Variants of an antibody Fv against an Amycolatopsis DUF222 domain-containing protein

Target, a DUF222 domain-containing protein from Amycolatopsis (possibly one domain of it): MTVQHHLIDDACAEVGERLAGEFAGWLSPAAVGHIVRAAARDLDGQIVPEALGEMLHRLAGFRIARLVGATHGTYQPSRDHAWTP

Starting Fv, with VH and VL each numbered sequentially: VH: QVQLVQSGAEVKKPGASVKVSCKASGYTFTNQEMNWMRQAPGQGLEWMGWILVDDDDPTYADKFQGRVTFTLDTSISTAYMELSRLRSDDTAVYYCARAPIGKRNPGDLMDIWGQGTLVTVSS VL: DVVMTQSPLSLPVTLGQPASISCRSSQSLLSNKGINYLHWYLQKPGQSPQLLIYLASKRFSGVPDRFSGSGSGTDFTLKISRVEAEDVGVYYCMQNYGENHTFGQGTKLEIK

Modelled complex:
Amino acid sequence: MTVQHHLIDDACAEVGERLAGEFAGWLSPAAVGHIVRAAARDLDGQIVPEALGEMLHRLAGFRIARLVGATHGTYQPSRDHAWTP
Amino acid sequence: QVQLVQSGAEVKKPGASVKVSCKASGYTFTNQEMNWMRQAPGQGLEWMGWILVDDDDPTYADKFQGRVTFTLDTSISTAYMELSRLRSDDTAVYYCARAPIGKRNPGDLMDIWGQGTLVTVSS
Amino acid sequence: DVVMTQSPLSLPVTLGQPASISCRSSQSLLSNKGINYLHWYLQKPGQSPQLLIYLASKRFSGVPDRFSGSGSGTDFTLKISRVEAEDVGVYYCMQNYGENHTFGQGTKLEIK
């Protein structure tokens, strides 16, 4: 499992790009990439290389969905800091 | 009012560590990233990394990997940045900035910044 | 890391005249959904930075309409249609497409 860091990096890049598209308008690609890499670390040593892409997409996707679902709909920036003349 | 209030200025010797606090008030300390930046005198902004508050999970910029630690105390709505093995070129104003997560803040926008904390590293 | 290059670095402008600031990235900031993860911040003298333009072209809450952003991919522009005294400060472009966020060097806008 650990000898396959190249395969993990490729899976993270591919899954990250797909999830950034699926959650466009909720998170930046940077934030999606962070969550995907955290999920990959959690899967390390748990699955065979052939299943990595699918399992990574499912796990990271689930975590992102929970995170954005925890927002309370309307976010409004503080007017005190929006623009200072 | 919504704000981030940082700890006061610090003077340190080379080799020491500094820990800057960033306390959120006027809103619920959830569903956000806390970013850390610095700005050396007369220079531009430099991103140091961020921590995802909900997961307590930091990302550090490559330049600072191994010297910086981000932590949280959610019971007091406070984020911390600790920089170790200080050098004179670490003299800068250090900023925290939140990036709320949600559809009205797409792209993790840093909408509120702390006032900055001057850290001076001198012999 | 994605390198952000601003031009010019110093921008003296006559009050009431237009100003234009360029930002180039070393990699595309355009997502597969047509979103550009490029943002503009203004740091007025003695203040913390404040968000001005997000996602290349959207004005942040309360930002006057004399500010506009444009561009896509690797080439972006911030324009001020008529510079006012309160617009003095350092303008930074910033990207958060890549894993590490990066800022441009800054453009110092001054009234001449």

None of these binders was made or assayed; all structures and binding effects are predictions.

Trial 1. The starting Fv is the first reference. VH R104Y + VL Y37L replaces a CDR-H3 arginine lying against target Tyr75 and a CDR-L1 tyrosine resting on target Ser28 and Pro29. The pair is expected to weaken the complex and is not kept. The variant cannot be placed reliably on the target. Leucine may cover Ser28 and Pro29 less well than an aromatic ring, but the effects of the two mutations cannot be separated.

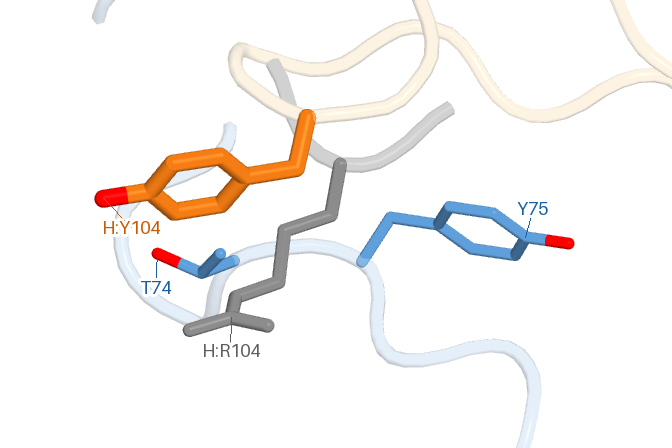
VH R104Y near target Thr74 and Tyr75, with the old side chain in gray, the new one in orange and target residues in blue. Here and below, any dashes link polar atoms that lie close in one sampled model; the text goes by what most predictions agree on, which may be fewer bonds.

Trial 2. VL I35L alters a CDR-L1 residue that sits against target Ala24. With this mutation, the predicted interaction is essentially undisturbed, and the reference stands. The leucine only grazes target Ala24 and Gly25, which suggests that this small contact is indifferent to where the side chain branches.

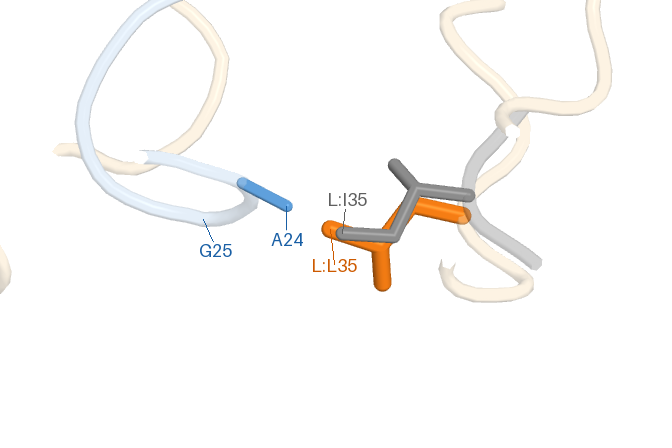
VL I35L beside target Ala24 and Gly25.

Trial 3. VH K103I replaces a CDR-H3 lysine that leans on target Trp26. Under K103I, predicted affinity holds steady, and the mutation is not kept. The isoleucine meets target Tyr75 instead, while VH Arg104 leaves that ring, so one nonpolar contact may simply offset another.

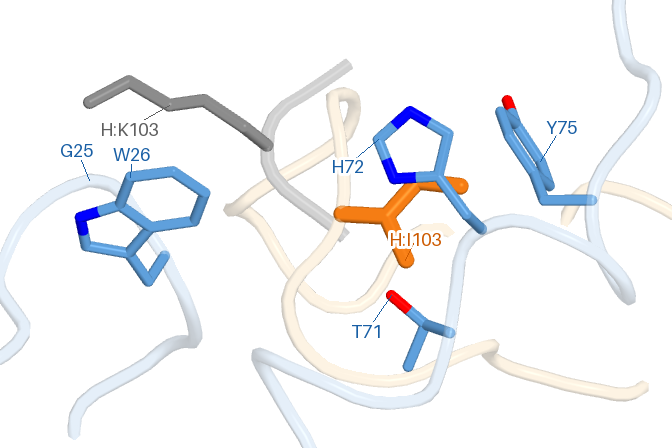
VH K103I with target Gly25, Trp26, Thr71, His72 and Tyr75.

Trial 4. VL H101L changes a CDR-L3 histidine in marginal contact with target Ala30. Overall, H101L pushes predicted binding upward, and the variant becomes the reference. The leucine is no more engaged with Ala30. Nearby, VL Glu99 gains contact with target Gly33, and VL Tyr97 loses a backbone hydrogen bond to Ala30. These shifts do not clearly explain the gain; leucine may seat the loop better within the Fv.

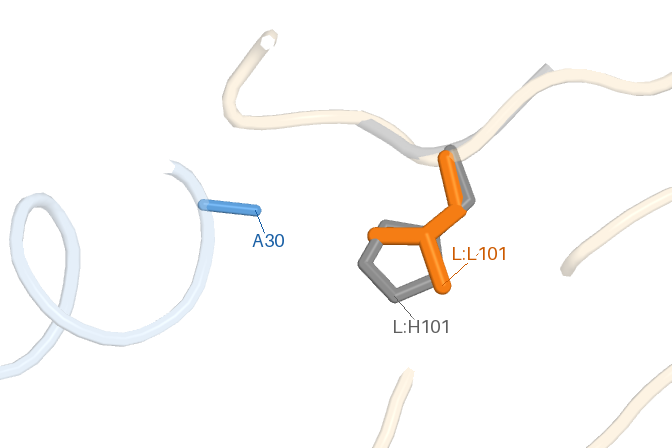
VL H101L beside target Ala30.

Trial 5. VH D108K reverses the charge of a CDR-H3 aspartate that lies against target Leu27 and Ser28 and hydrogen-bonds to both the backbone and the side chain of Ser28. D108K is expected to weaken the complex greatly and is discarded. No dependable binding arrangement emerges. Lysine is long, positively charged and unable to accept hydrogen bonds through its side chain, so it probably fits this close polar contact poorly.

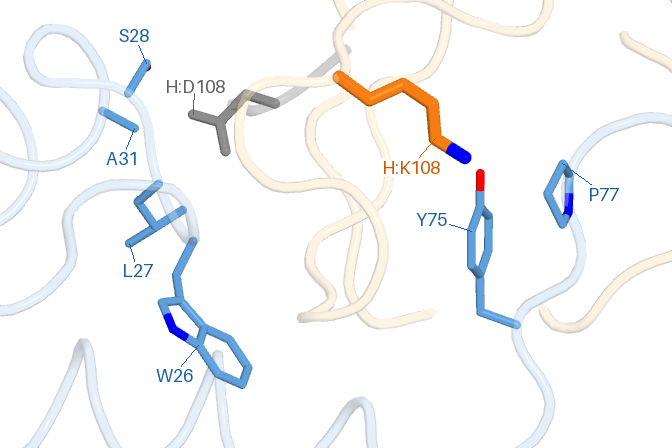
VH D108K, laid onto the reference pose, with target Trp26, Leu27, Ser28, Ala31, Tyr75 and Pro77.

Trial 6. VH R98W replaces an arginine at the base of CDR-H3 that, in the reference, just reaches target Ser78. Due to R98W, the modelled interaction is undermined, and arginine stays. The tryptophan settles against target Tyr75 and Pro77, but contacts lapse between VH Asp54 and target Leu67, VH Arg104 and target Tyr75, and VL Phe60 and target His81. Accommodating the large ring may cost more than its packing returns.

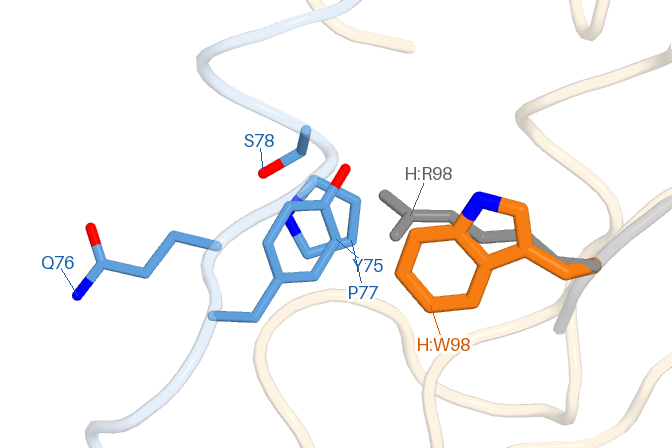
VH R98W with target Tyr75, Gln76, Pro77 and Ser78.

Trial 7. VH P100K + VH K103W alters CDR-H3 residues that touch target Tyr75 and Trp26, respectively. On balance, the pair moves predicted binding in neither direction and is not kept. The Fv shifts on the target, with VH Lys100 finding no lasting partner and VH Trp103 only brushing target Gly25 and Trp26. Neither original contact appears essential, although the mutations could mask each other.

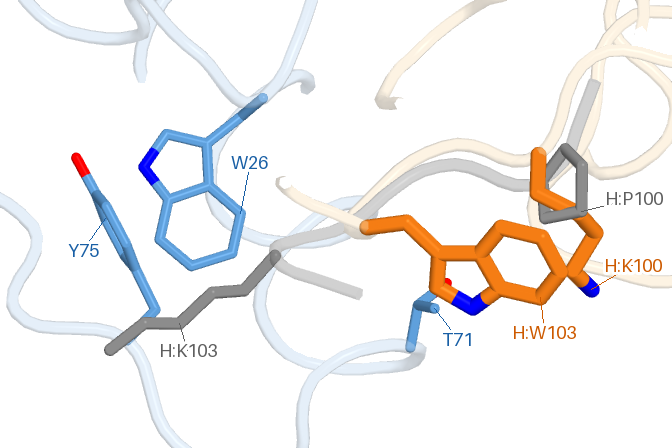
VH P100K + VH K103W with target Trp26, Thr71 and Tyr75.

Trial 8. VH L52P replaces a CDR-H2 leucine that spans target Ile35 and Leu67, both in helices. Under L52P, computed affinity goes down, and the reference is unchanged. The proline makes only glancing contact with target His34. VH Asp54 also loses touch with Leu67, and VH Asp55 loses a salt bridge to target Arg66. Proline is probably too short to cover this hydrophobic patch and may also reshape the loop.

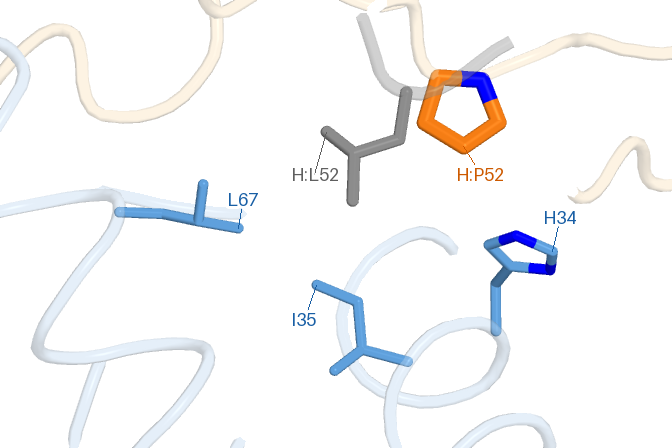
VH L52P with target His34, Ile35 and Leu67.

Trial 9. VH I101W enlarges a CDR-H3 residue nestled against target Leu27 and Leu67. I101W is expected to weaken the complex and is not kept. The tryptophan reaches the same leucines, but VH Leu52 parts from Leu67, and VH Asp108 loses its hydrogen bond to the backbone of target Ser28. The site seems sized for an aliphatic side chain, with extra bulk displacing neighbouring contacts.

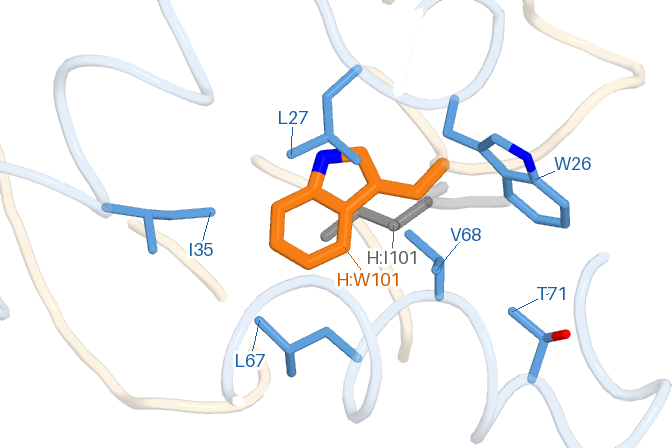
VH I101W with target Trp26, Leu27, Ile35, Leu67, Val68 and Thr71.

Trial 10. VL G98S adds a side chain to a CDR-L3 glycine that scarcely contacts target Ala30. Due to G98S, the predicted interaction is reinforced, and the mutation joins VL H101L in the reference. The serine itself adds little contact. However, VL Tyr97 regains its backbone hydrogen bond to Ala30 and the VH Gly102 backbone bonds to target Thr71, while some VH packing on target Trp26, Ala70 and Tyr75 is lost. Being less flexible than glycine, serine may steady CDR-L3 against the target.

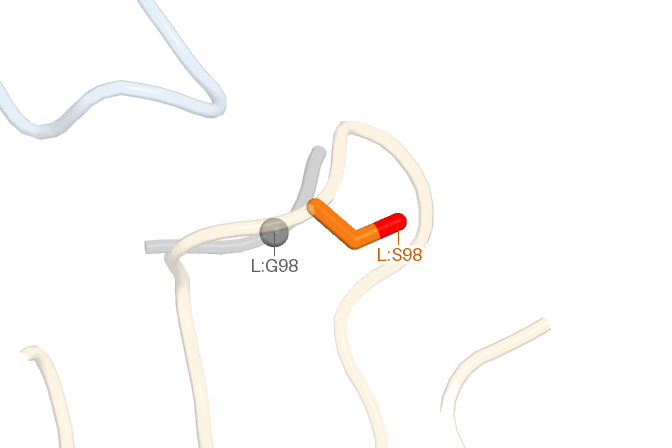
VL G98S, with no target residue near enough to be drawn.

Trial 11. VH P106R replaces a CDR-H3 proline that has no persistent target contact in the reference. In effect, P106R leaves predicted binding where it is, and it is not kept. The backbones of VH Asn105, Arg106 and Gly107 now hydrogen-bond to that of target Gly25, while the bond from VH Gly102 to target Thr71 disappears. The loop seems to exchange one arrangement for another of similar worth.

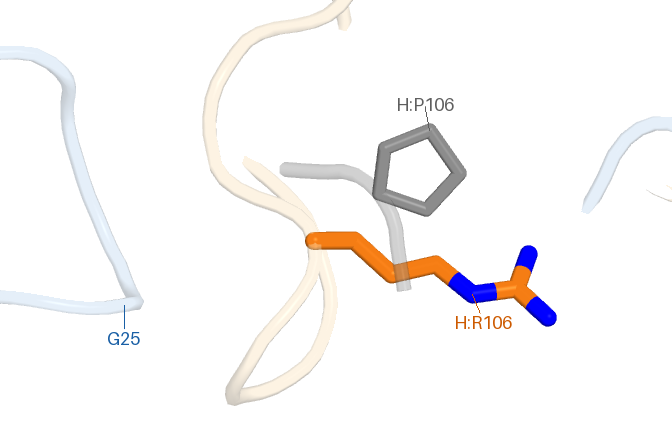
VH P106R near target Gly25, with the reference laid onto the variant's pose.

Trial 12. VH D54T changes a CDR-H2 aspartate at the edge of target Leu67. D54T is expected to leave the strength of the complex about the same, and aspartate stays. Threonine makes fuller contact with Leu67, as suits its methyl group, but the added packing is apparently too little to matter.

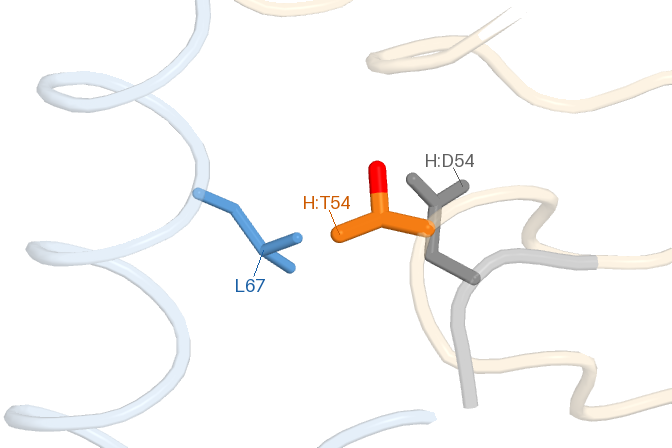
VH D54T beside target Leu67.

Trial 13. VL K58N replaces a CDR-L2 lysine with no stable partner on the target. Due to K58N, the modelled interaction is severely undermined, and the mutation is discarded. Asparagine likewise makes no lasting contact. Elsewhere, VH gains some packing and loses the bond from its Gly102 to target Thr71. The contacts do not explain so large a loss; an indirect effect on charge balance or on the nearby target tail is possible.

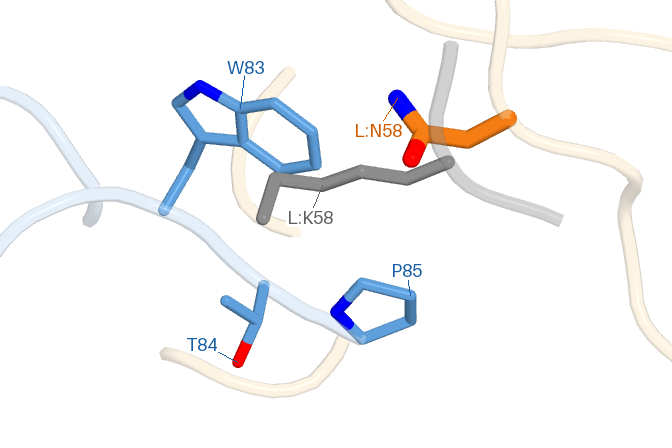
VL K58N with target Trp83, Thr84 and Pro85.

Trial 14. VH P58Q alters a CDR-H2 proline that does not consistently reach the target. Under P58Q, predicted affinity holds steady, and the reference stands. Glutamine also finds no partner, suggesting that this position contributes little to the interface.

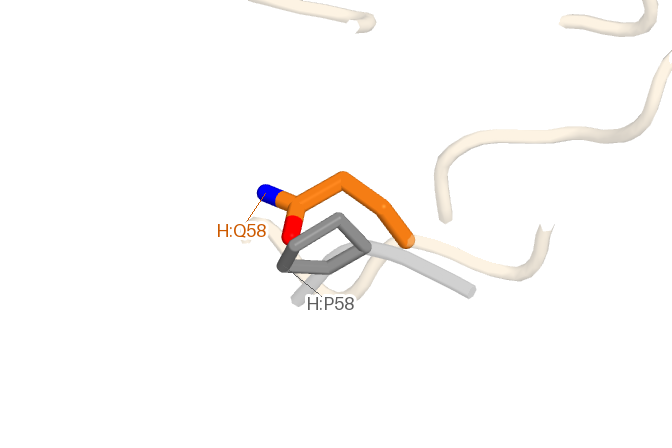
VH P58Q, with no target residue within drawing range.

Trial 15. VH R104Q + VL N32H replaces a CDR-H3 arginine, now resting on target Trp26, and a CDR-L1 asparagine that skims target Glu17 and Gly21. Taken together, the mutations push predicted binding downward and are not kept. The glutamine lies against target Tyr75, the histidine just reaches Glu17, and VH Gly102 loses its bond to target Thr71. Trial 1 also removes VH Arg104, so its length or charge may matter, but neither trial isolates it.

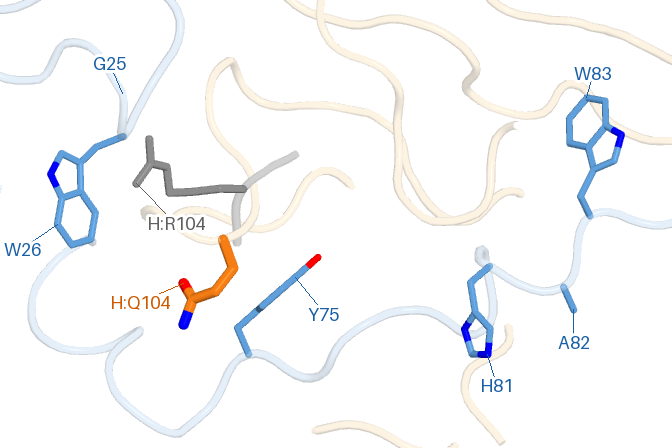
VH R104Q with target Gly25, Trp26, Tyr75, His81, Ala82 and Trp83.

Trial 16. VH E33F + VH D56G replaces a CDR-H1 glutamate in slight contact with target Ala31 and a CDR-H2 aspartate with no regular target contact. The pair is expected to strengthen the complex and enters the reference. VH Phe33 lies against target Ala31 and His34, while VH Gly56 remains unengaged. VH Trp50 and the backbone of VH Asp57 gain hydrogen bonds to His34, although the salt bridge from VH Asp55 to target Arg66 is among the contacts lost. An aromatic ring plausibly suits this helix face better than a carboxylate, but glycine may also help CDR-H2 settle, so neither mutation can take sole credit.

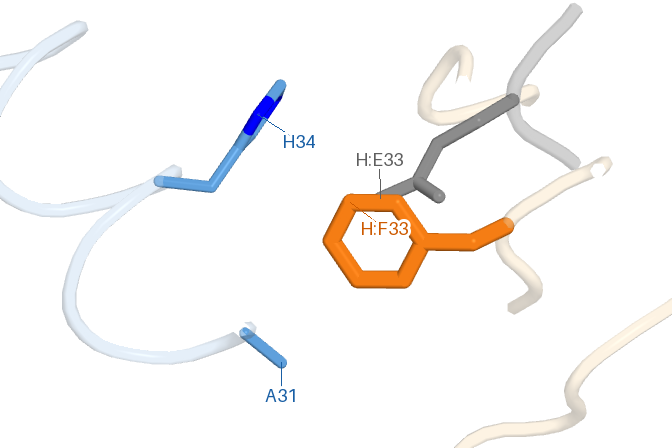
VH E33F beside target Ala31 and His34.

Trial 17. VH D108S shortens the CDR-H3 aspartate that sits against target Ser28 and hydrogen-bonds to its backbone and side chain. With D108S, the predicted interaction is largely undisturbed, and aspartate is retained. Serine keeps only the bond to the Ser28 backbone. Set beside trial 5, this suggests that the position needs a small hydrogen-bond acceptor rather than a negative charge.

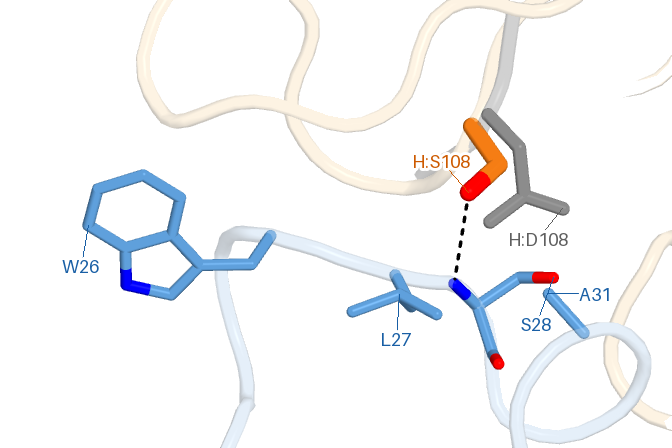
VH D108S with target Trp26, Leu27, Ser28 and Ala31.

The best design of the series is that of trial 16, which carries VH E33F + VH D56G + VL G98S + VL H101L. It is predicted to bind far better than the starting Fv, and its interface is modelled with confidence.

Final Fv: VH: QVQLVQSGAEVKKPGASVKVSCKASGYTFTNQFMNWMRQAPGQGLEWMGWILVDDGDPTYADKFQGRVTFTLDTSISTAYMELSRLRSDDTAVYYCARAPIGKRNPGDLMDIWGQGTLVTVSS VL: DVVMTQSPLSLPVTLGQPASISCRSSQSLLSNKGINYLHWYLQKPGQSPQLLIYLASKRFSGVPDRFSGSGSGTDFTLKISRVEAEDVGVYYCMQNYSENLTFGQGTKLEIK

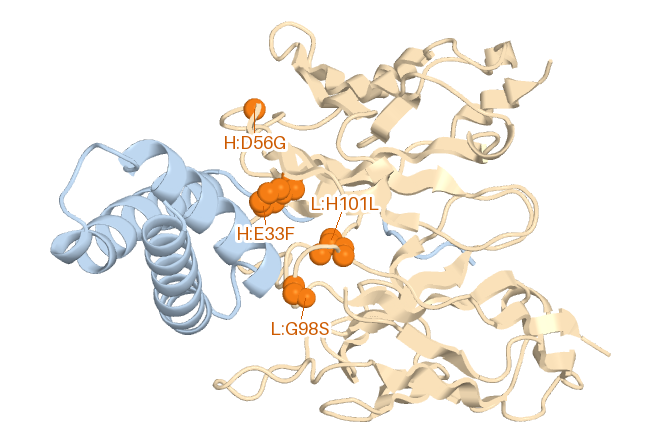
The final complex, with the target in pale blue, the Fv in pale orange and side chains that differ from the start as orange spheres.

The predictions favor a binder that covers the target from Leu27 to His34, together with Leu67. Aromatic VH Phe33 and Trp50 lie over target Ala31 and His34, while polar VH Asp57 and Thr59 hydrogen-bond to that histidine. Target Ser28 suits a small acceptor, aspartate or serine, at VH 108. Near the target's leucines, medium aliphatic side chains are preferred: isoleucine at VH 101 and leucine at VH 52, although the latter is not a steady contact in the final model. VL Tyr37 and Tyr97 cover target Pro29, and the CDR-L3 backbone bonds to target Ala30, with serine favored at VL 98 and leucine at VL 101.

Around this core, acidic VH Asp57 and VL Glu99 pair with target Arg41 and Arg37, respectively, and largely nonpolar VL framework residues surround target Trp83, though no trial mutates these positions. The predictions disfavor lysine at VH 108, tryptophan at VH 98 or 101, proline at VH 52 and asparagine in place of VL Lys58. New contacts alone, such as those with target Gly25 or Tyr75, bring no predicted gain in binding.